The starting design is a 70-residue minibinder modelled against hydrogenase maturation factor HypA from Limnothrix. Its first strand pairs with a target strand, and its first helix rests alongside.

Target: MHELGITQELVRLALAQAQGAPIRRLGLAVGALSGISTEAIAFCFGPCAMGTALEGAELDITIVPGRARCHHCGRDFPLDDVVGICPHCNSLDWAIEAGQDLILKTLEIIPCA

Starting design: GPIFRIIREFLPGMTIYRAFDEDRPDEYLELYVRGGRVTRVIVRTDDPELLAQLRAAMESYAPELIAQLQ

Computed backbone of the complex, before any changes:
Amino acid sequence: MHELGITQELVRLALAQAQGAPIRRLGLAVGALSGISTEAIAFCFGPCAMGTALEGAELDITIVPGRARCHHCGRDFPLDDVVGICPHCNSLDWAIEAGQDLILKTLEIIPCA
Amino acid sequence: GPIFRIIREFLPGMTIYRAFDEDRPDEYLELYVRGGRVTRVIVRTDDPELLAQLRAAMESYAPELIAQLQ
Repeated sequence: MHELGITQELVRLALAQAQGAPIRRLGLAVGALSGISTEAIAFCFGPCAMGTALEGAELDITIVPGRARCHHCGRDFPLDDVVGICPHCNSLDWAIEAGQDLILKTLEIIPCA
Repeated sequence: GPIFRIIREFLPGMTIYRAFDEDRPDEYLELYVRGGRVTRVIVRTDDPELLAQLRAAMESYAPELIAQLQ
């Protein structure tokens, strides 16, 4: 399952950033066009976090909508799927600008001291 | 005693660190970091004891950043 491996890597990254400190909350941004199931990430998180500094931490997931920019007219537009034309000038020459990535947005830790 | 938090916000080319007491979240110490260098510091408290505690909390987590402040 892709999302299990993604979740394991997320946990590894978050633990490295926490530098041994307990983690209270982890904020994750998931692109709507990424092909990543947020439900699967949430399901895998608890088991992957067990026995680590992430155990009991809250996972906050934000879905980032798809957006594209037309190279012909320069306007950006919302993109619900990967099929279509620029709604402003009908060009096929556009690129996705947002909504493809999975990004660690925030890490809330409890420092020692 | 007080419970301190540090929130890291990851942005393109920059990370923001905010230290605060969870019971006084409007008073904080904030560091803007680019490429491992502190480029901006915001102090939102006039309580010197709290500021010292927030610096200590930040130092326990990220001593290399506090070392840049003097």

The structures are computed, and every effect on binding comes from a calculation rather than an experiment. Each mutant is built on, and compared with, the best design so far. Changed residues are the binder's, and their partners are the target's.

How would I6L/A57V/S60F change the interaction, given that Ile6 touches Ile109 and Pro111, Ala57 touches Pro111, and Ser60 hydrogen-bonds to Cys112's backbone? It is predicted to weaken it greatly. No reliable placement emerges, so crowding near Pro111 is only a guess.

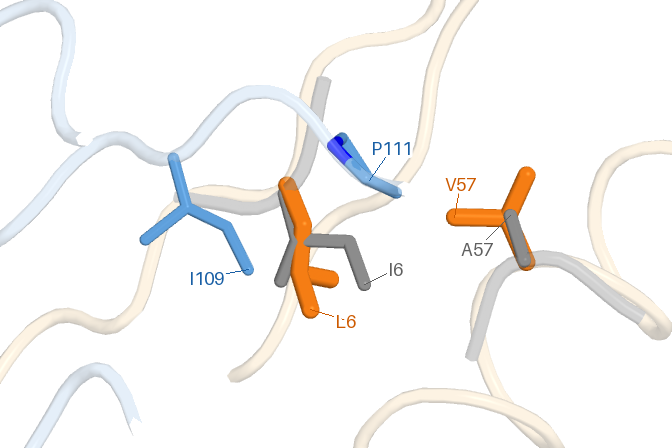
I6L and A57V near target Ile109 and Pro111, with old side chains gray, new ones orange and target residues blue. Here and below, any dashes link polar atoms that lie close in one sampled model; the description keeps to bonds found in a majority of the models.

Glu9 touches Thr106, Phe10 lies against Gln17 and Leu104 through Leu107, and Ala57 meets Pro111. Would E9A/F10Q/A57M bind less well? Yes, far less well in the prediction, with no trustworthy pose. Polar glutamine may be a poor substitute for the broad ring.

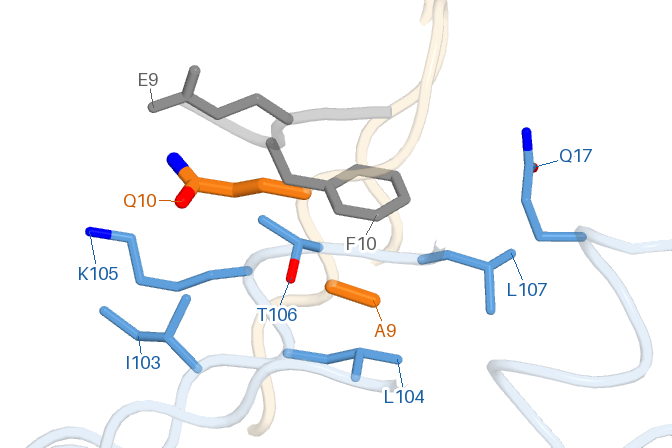
F10Q and E9A with target Gln17 and Ile103 through Leu107.

Could I7E/F10L/A57I cost some grip, with Ile7 resting on Glu108, Phe10 on its broad patch and Ala57 on Pro111? Yes, the modelled grip loosens sharply and the placement is uncertain. Repulsion between Glu7 and target Glu108 could contribute, as could losing the ring.

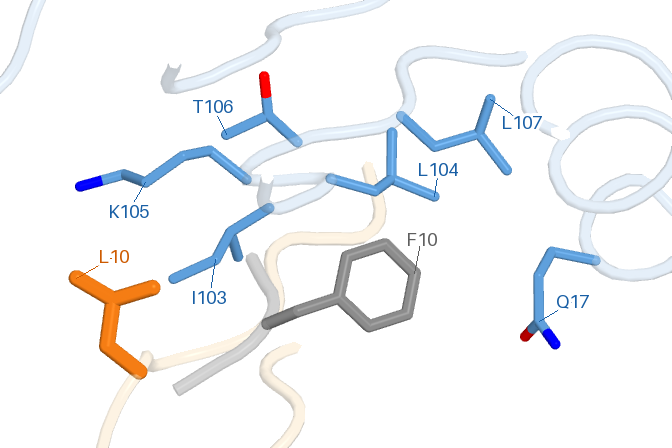
F10L overlaid on the earlier pose, with target Gln17 and Ile103 through Leu107.

Ile7 touches Glu108, Arg8 hydrogen-bonds to Gln17 and leans on Leu107, and Glu9 touches Thr106. Is binding gained or reduced with I7L/R8G/E9R? Greatly reduced, by prediction. Leu7 still meets Glu108, but Gly8 keeps only its backbone bond to Leu107, Arg9 makes glancing contact, and binder Ile6 leaves Ile109. Flexible glycine may unsettle the strand.

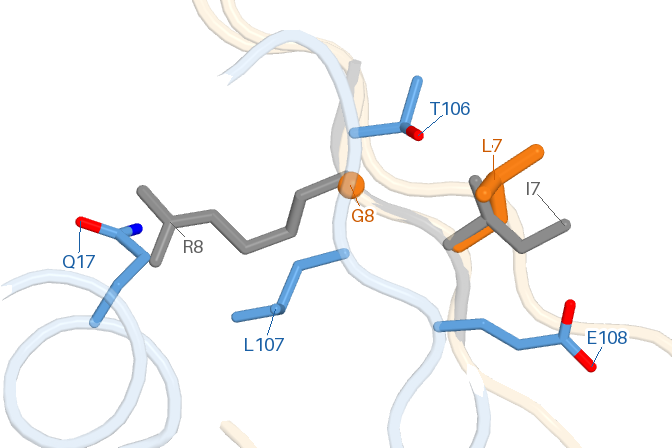
R8G and I7L with target Gln17 and Thr106 through Glu108.

Is I6V/F10L/Y61F something I'd regret ordering, when Ile6 touches Ile109 and Pro111, Phe10 covers its patch, and Tyr61 touches Ala18 and Ile109 and bonds to Gln17's backbone? Probably; predicted binding gets much worse. No dependable pose appears, and since every change trims a side chain, the fit may be too loose.

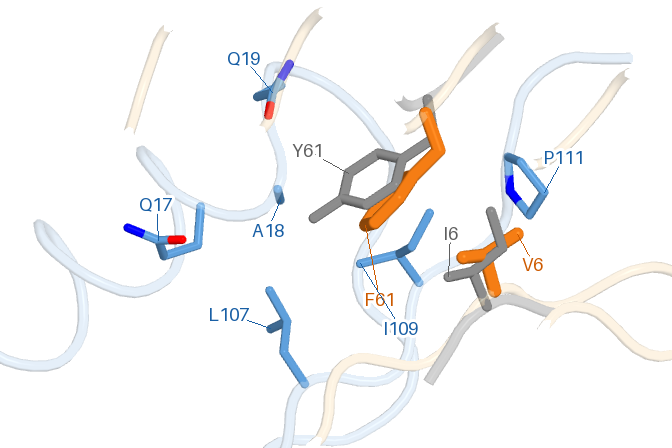
Y61F and I6V overlaid on the earlier pose, near target Ala18, Ile109 and Pro111.

Arg5 forms a salt bridge with Glu108, Ile6 touches Ile109, and Phe10 spans Leu104 through Leu107. What's the binding outcome of R5I/I6M/F10D? A large predicted reduction, without a credible placement. Losing the bridge and putting charge where the ring sat are both plausible costs.

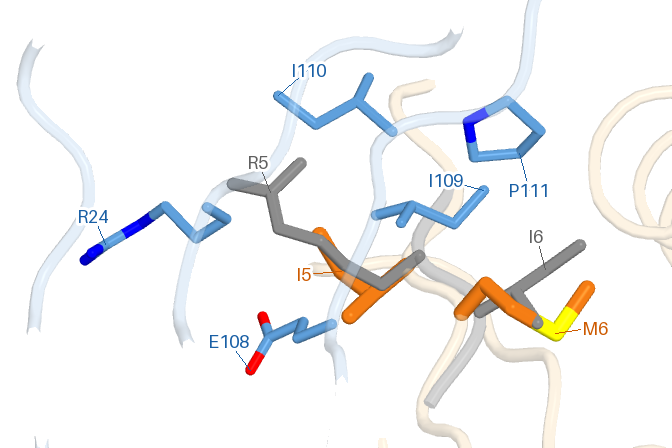
R5I and I6M overlaid on the earlier pose, with target Arg24 and Glu108 through Pro111.

How would F10M/S60T/Y61K change the interaction, given Phe10's hold on the target strand, Ser60's bond to Cys112 and Tyr61's place against Ala18 and Ile109? It is expected to weaken it. The binder sits differently, and none of the new residues makes lasting contact. The two rings may have anchored the original pose.

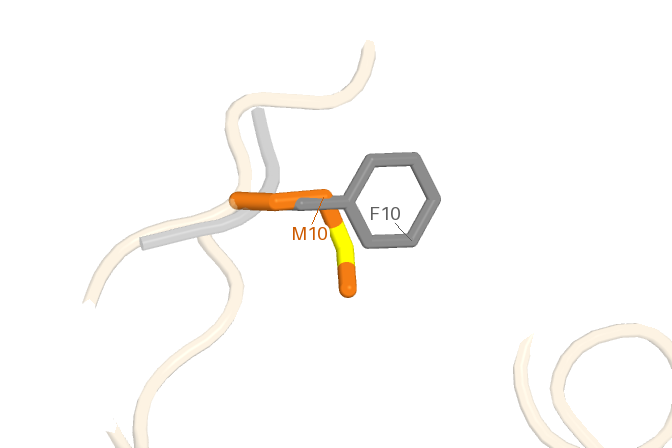
F10M, with the old binder overlaid on the new pose and no target residue near enough to draw.

Ile7 touches Glu108, Glu9 touches Thr106, and Tyr61 covers Ala18 and Ile109. Would I7V/E9I/Y61E bind less well? Yes, according to the model. The binder relocates: Val7 meets Ser34 and Gln100, Ile9 meets the target's Ile6, Ile36 and Leu102, and Glu61 has no stable partner. Charge probably suits Tyr61's nonpolar site poorly.

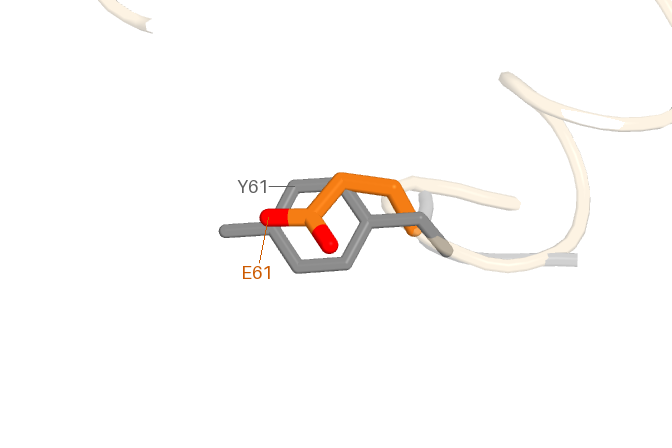
Y61E, with the old binder overlaid on the new pose and no target residue near enough to draw.

Could G1E/S60R cost some grip, where Gly1 has no regular partner and Ser60 bonds to Cys112? Yes, the predicted grip loosens. Glu1 stays free, while Arg60 trades the hydrogen bond for contact with Ala113. Arginine may be too bulky there.

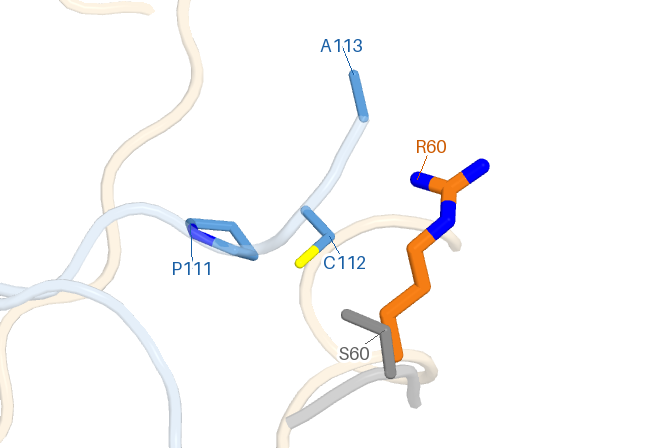
S60R beside target Pro111, Cys112 and Ala113.

Phe4 grazes the target's tail, Arg8 bonds to Gln17, and Ser60 bonds to Cys112. Is binding gained or reduced with F4K/R8A/S60A? Neither; the prediction is about unchanged. Lys4 and Ala60 only brush the target, Ala8 keeps just its backbone bond, and binder Ile6 leaves Ile109. The lost side-chain hydrogen bonds appear dispensable, though this mutant is not carried forward.

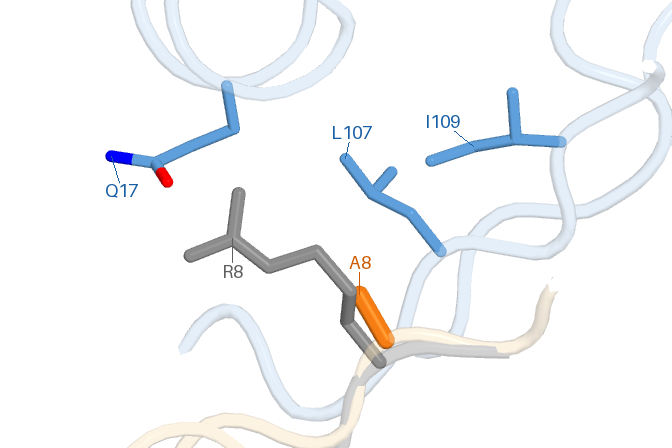
R8A with target Gln17, Leu107 and Ile109.

Would I regret ordering R8A/F10M/A57L, which replaces residues touching Gln17, Leu104 through Leu107, and Pro111? Probably; computed binding falls steeply. Met10 keeps most of the ring's partners, Leu57 meets Pro111, and binder Tyr17 gains a bond to target Gln17, but the binder's Ile6 and Ser60 lose contacts. R8A was tolerated before, so suspicion falls on the other two changes.

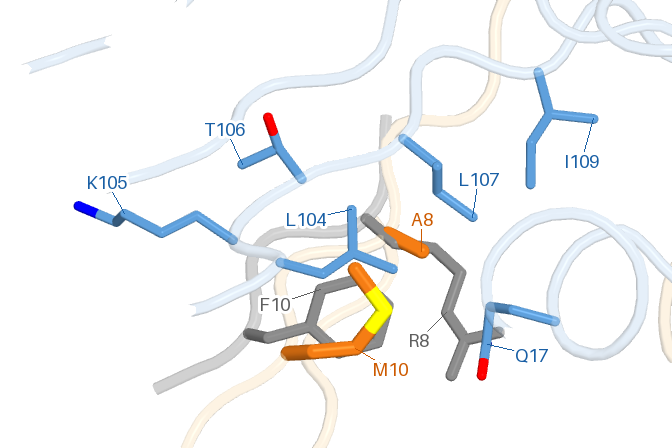
F10M and R8A with target Gln17, Leu104 through Leu107, and Ile109.

Glu9 touches Thr106, Phe10 makes a backbone bond to Lys105, and Ala56 has no consistent partner. What's the binding outcome of E9Q/F10P/A56T? A large predicted reduction, with the pose unresolved. Proline lacks the backbone NH used in strand pairing, a likely handicap here.

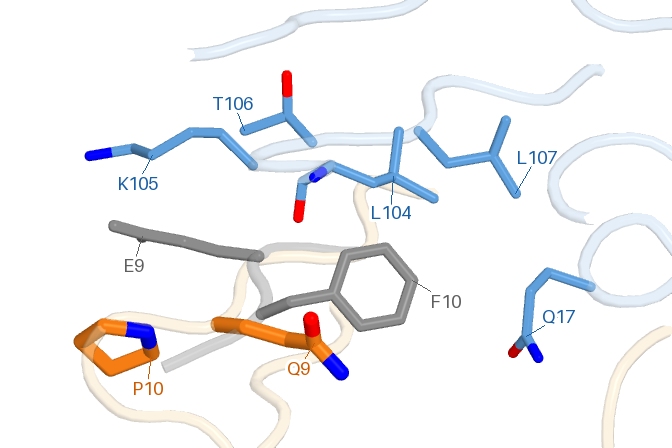
F10P and E9Q overlaid on the earlier pose, with target Gln17 and Leu104 through Leu107.

How would F4M/R8F/Y61F change the interaction, with Phe4 skimming the target's tail and both Arg8 and Tyr61 bonded to Gln17? It is predicted to strengthen it, making this the best design so far. Met4 stays peripheral and the Gln17 bonds disappear, but Phe8 lies against Leu107 and Ile109, and Phe61 against Ala18, Gln19 and Ile109. Covering this largely hydrophobic surface seems worth more than the bonds.

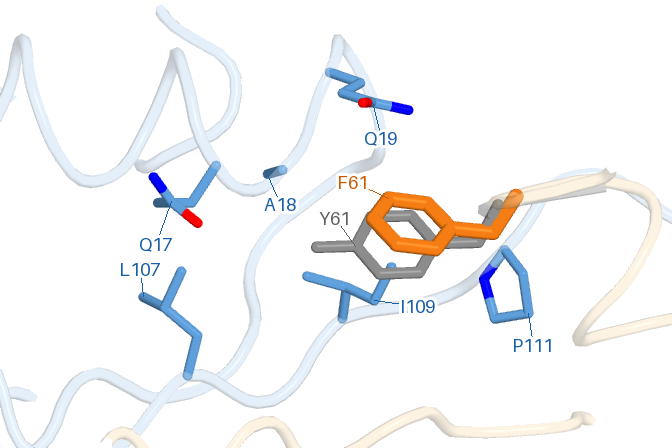
Y61F with target Gln17 through Gln19, Leu107, Ile109 and Pro111.

In that design, Ile3 only brushes Ile110, and Ala57 only brushes Pro111. Would I3P/A57V bind less well? No, it is predicted to bind better, and both changes are kept. Val57 settles against Pro111, while Pro3 has no lasting contact and binder Phe10 eases off Lys105. Valine may fill a small gap, though proline could also help by stiffening the loop.

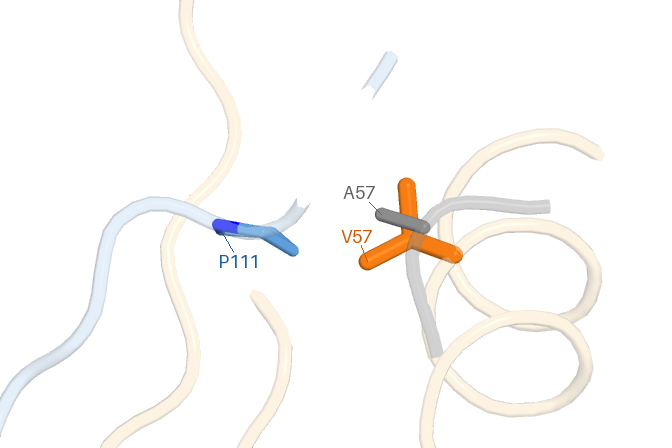
A57V beside target Pro111.

Could F10L/Q53R cost some grip, with Phe10 touching Gln17, Leu104, Thr106 and Leu107, and Gln53 unengaged? Yes, the modelled grip loosens greatly. Leu10 keeps the backbone bond but rests only on Leu104 and Lys105. Arg53 finds no partner, so the missing ring is the likelier cause.

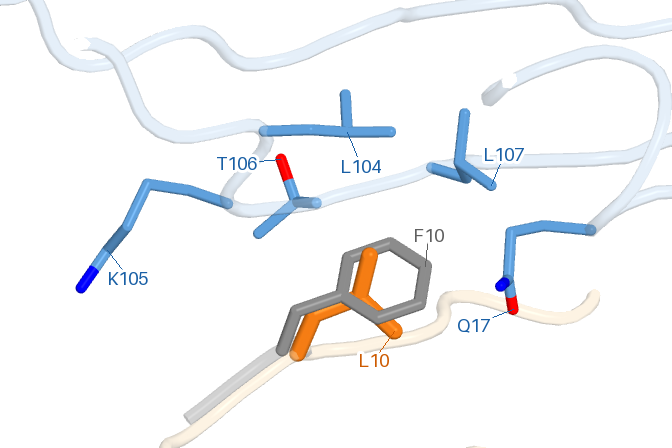
F10L with target Gln17 and Leu104 through Leu107.

Gly1 is unengaged, Ile7 touches Glu108, and Glu22 grazes Arg24. Is binding gained or reduced with G1E/I7L/E22R? Gained, by prediction, and this becomes the best design so far. Glu1 forms a salt bridge with Arg24 and joins binder Pro2 against Ile110. Leu7 still touches Glu108, and Arg22 stays free. Binder Arg5 is no longer close to Arg24, and Ser60 recovers its Cys112 bond. Better charge pairing may explain the gain, although Glu1 made no such bridge in G1E/S60R.

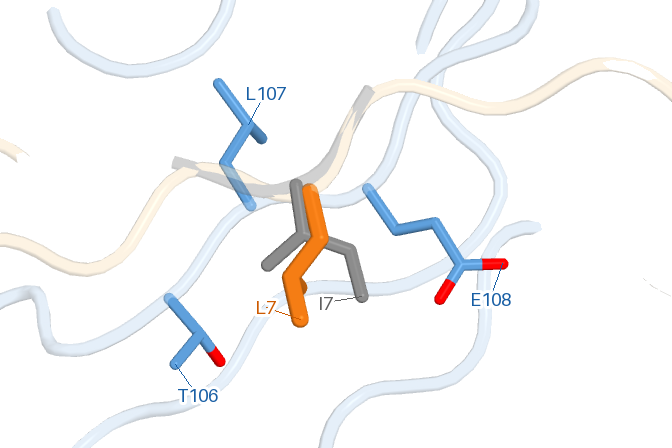
I7L with target Thr106, Leu107 and Glu108.

Is R5K/F8E/V57R something I'd regret ordering, when Arg5 pairs with Glu108, Phe8 covers Leu107 and Ile109, and Val57 touches Pro111? Probably; predicted binding gets much worse, and no convincing pose is found. Placing charges against two nonpolar surfaces is a likely cause.

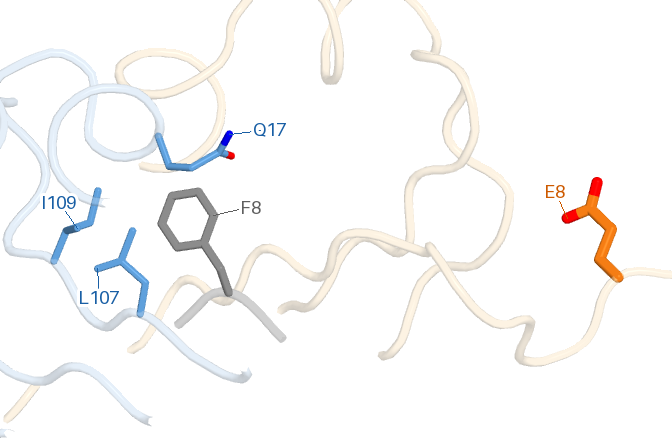
F8E overlaid on the earlier pose, with target Gln17, Leu107 and Ile109.

Arg5 touches Ile110 and pairs with Glu108, while Glu9 rests on Thr106. What's the binding outcome of R5Y/E9Q? A predicted reduction. Tyr5 hydrogen-bonds to Arg24 but cannot make the salt bridge, Gln9 only skims the target, and the binder's Glu1, Leu7 and Ser60 lose contacts. The new bond apparently does not repay these losses.

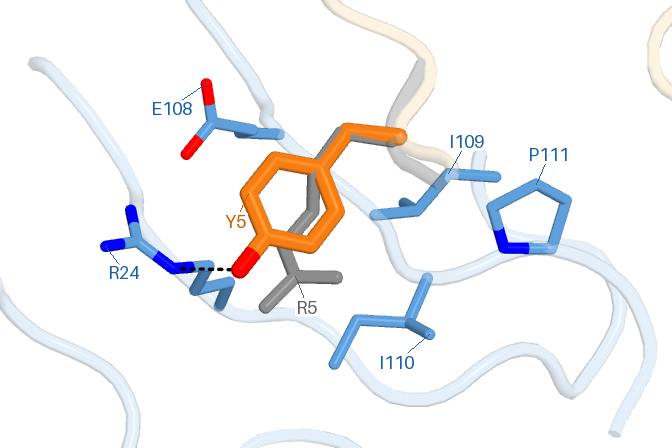
R5Y with target Arg24 and Glu108 through Pro111.

The best design overall combines F4M/R8F/Y61F, I3P/A57V and G1E/I7L/E22R. It is predicted to bind far better than the start, with a confidently modelled interface.

Final design: EPPMRILFEFLPGMTIYRAFDRDRPDEYLELYVRGGRVTRVIVRTDDPELLAQLRAVMESFAPELIAQLQ

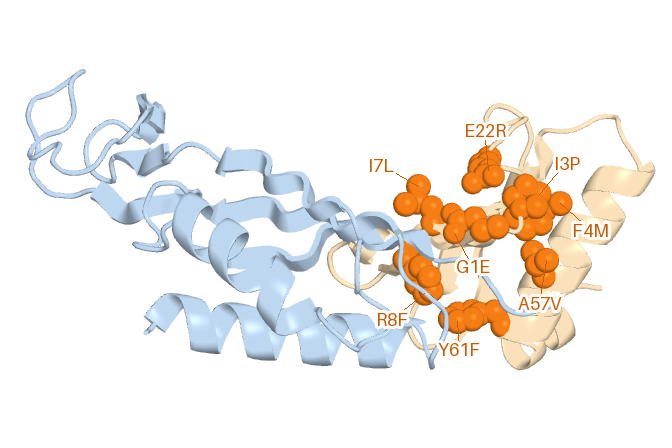
The final complex, with the target pale blue, the binder pale orange and changed side chains as orange spheres.

For this target, the predictions favor a strand whose positions 6, 8 and 10 make backbone bonds to target Ile109, Leu107 and Lys105. Its side chains are best kept hydrophobic: Ile6, Phe8 and especially Phe10, since every mutant replacing that ring fared worse. On the helix, the predictions favor Val57 against target Pro111, a small residue at 60, and Phe61 over target Ala18 and Ile109. Charge fits at the edge, with binder Glu1 facing target Arg24 and binder Arg5 facing target Glu108. They discourage glycine or proline within the paired stretch, bulk at 60, and charged replacements at 8, 10, 57 or 61. Because the changes always came in groups, each single-position preference remains an inference.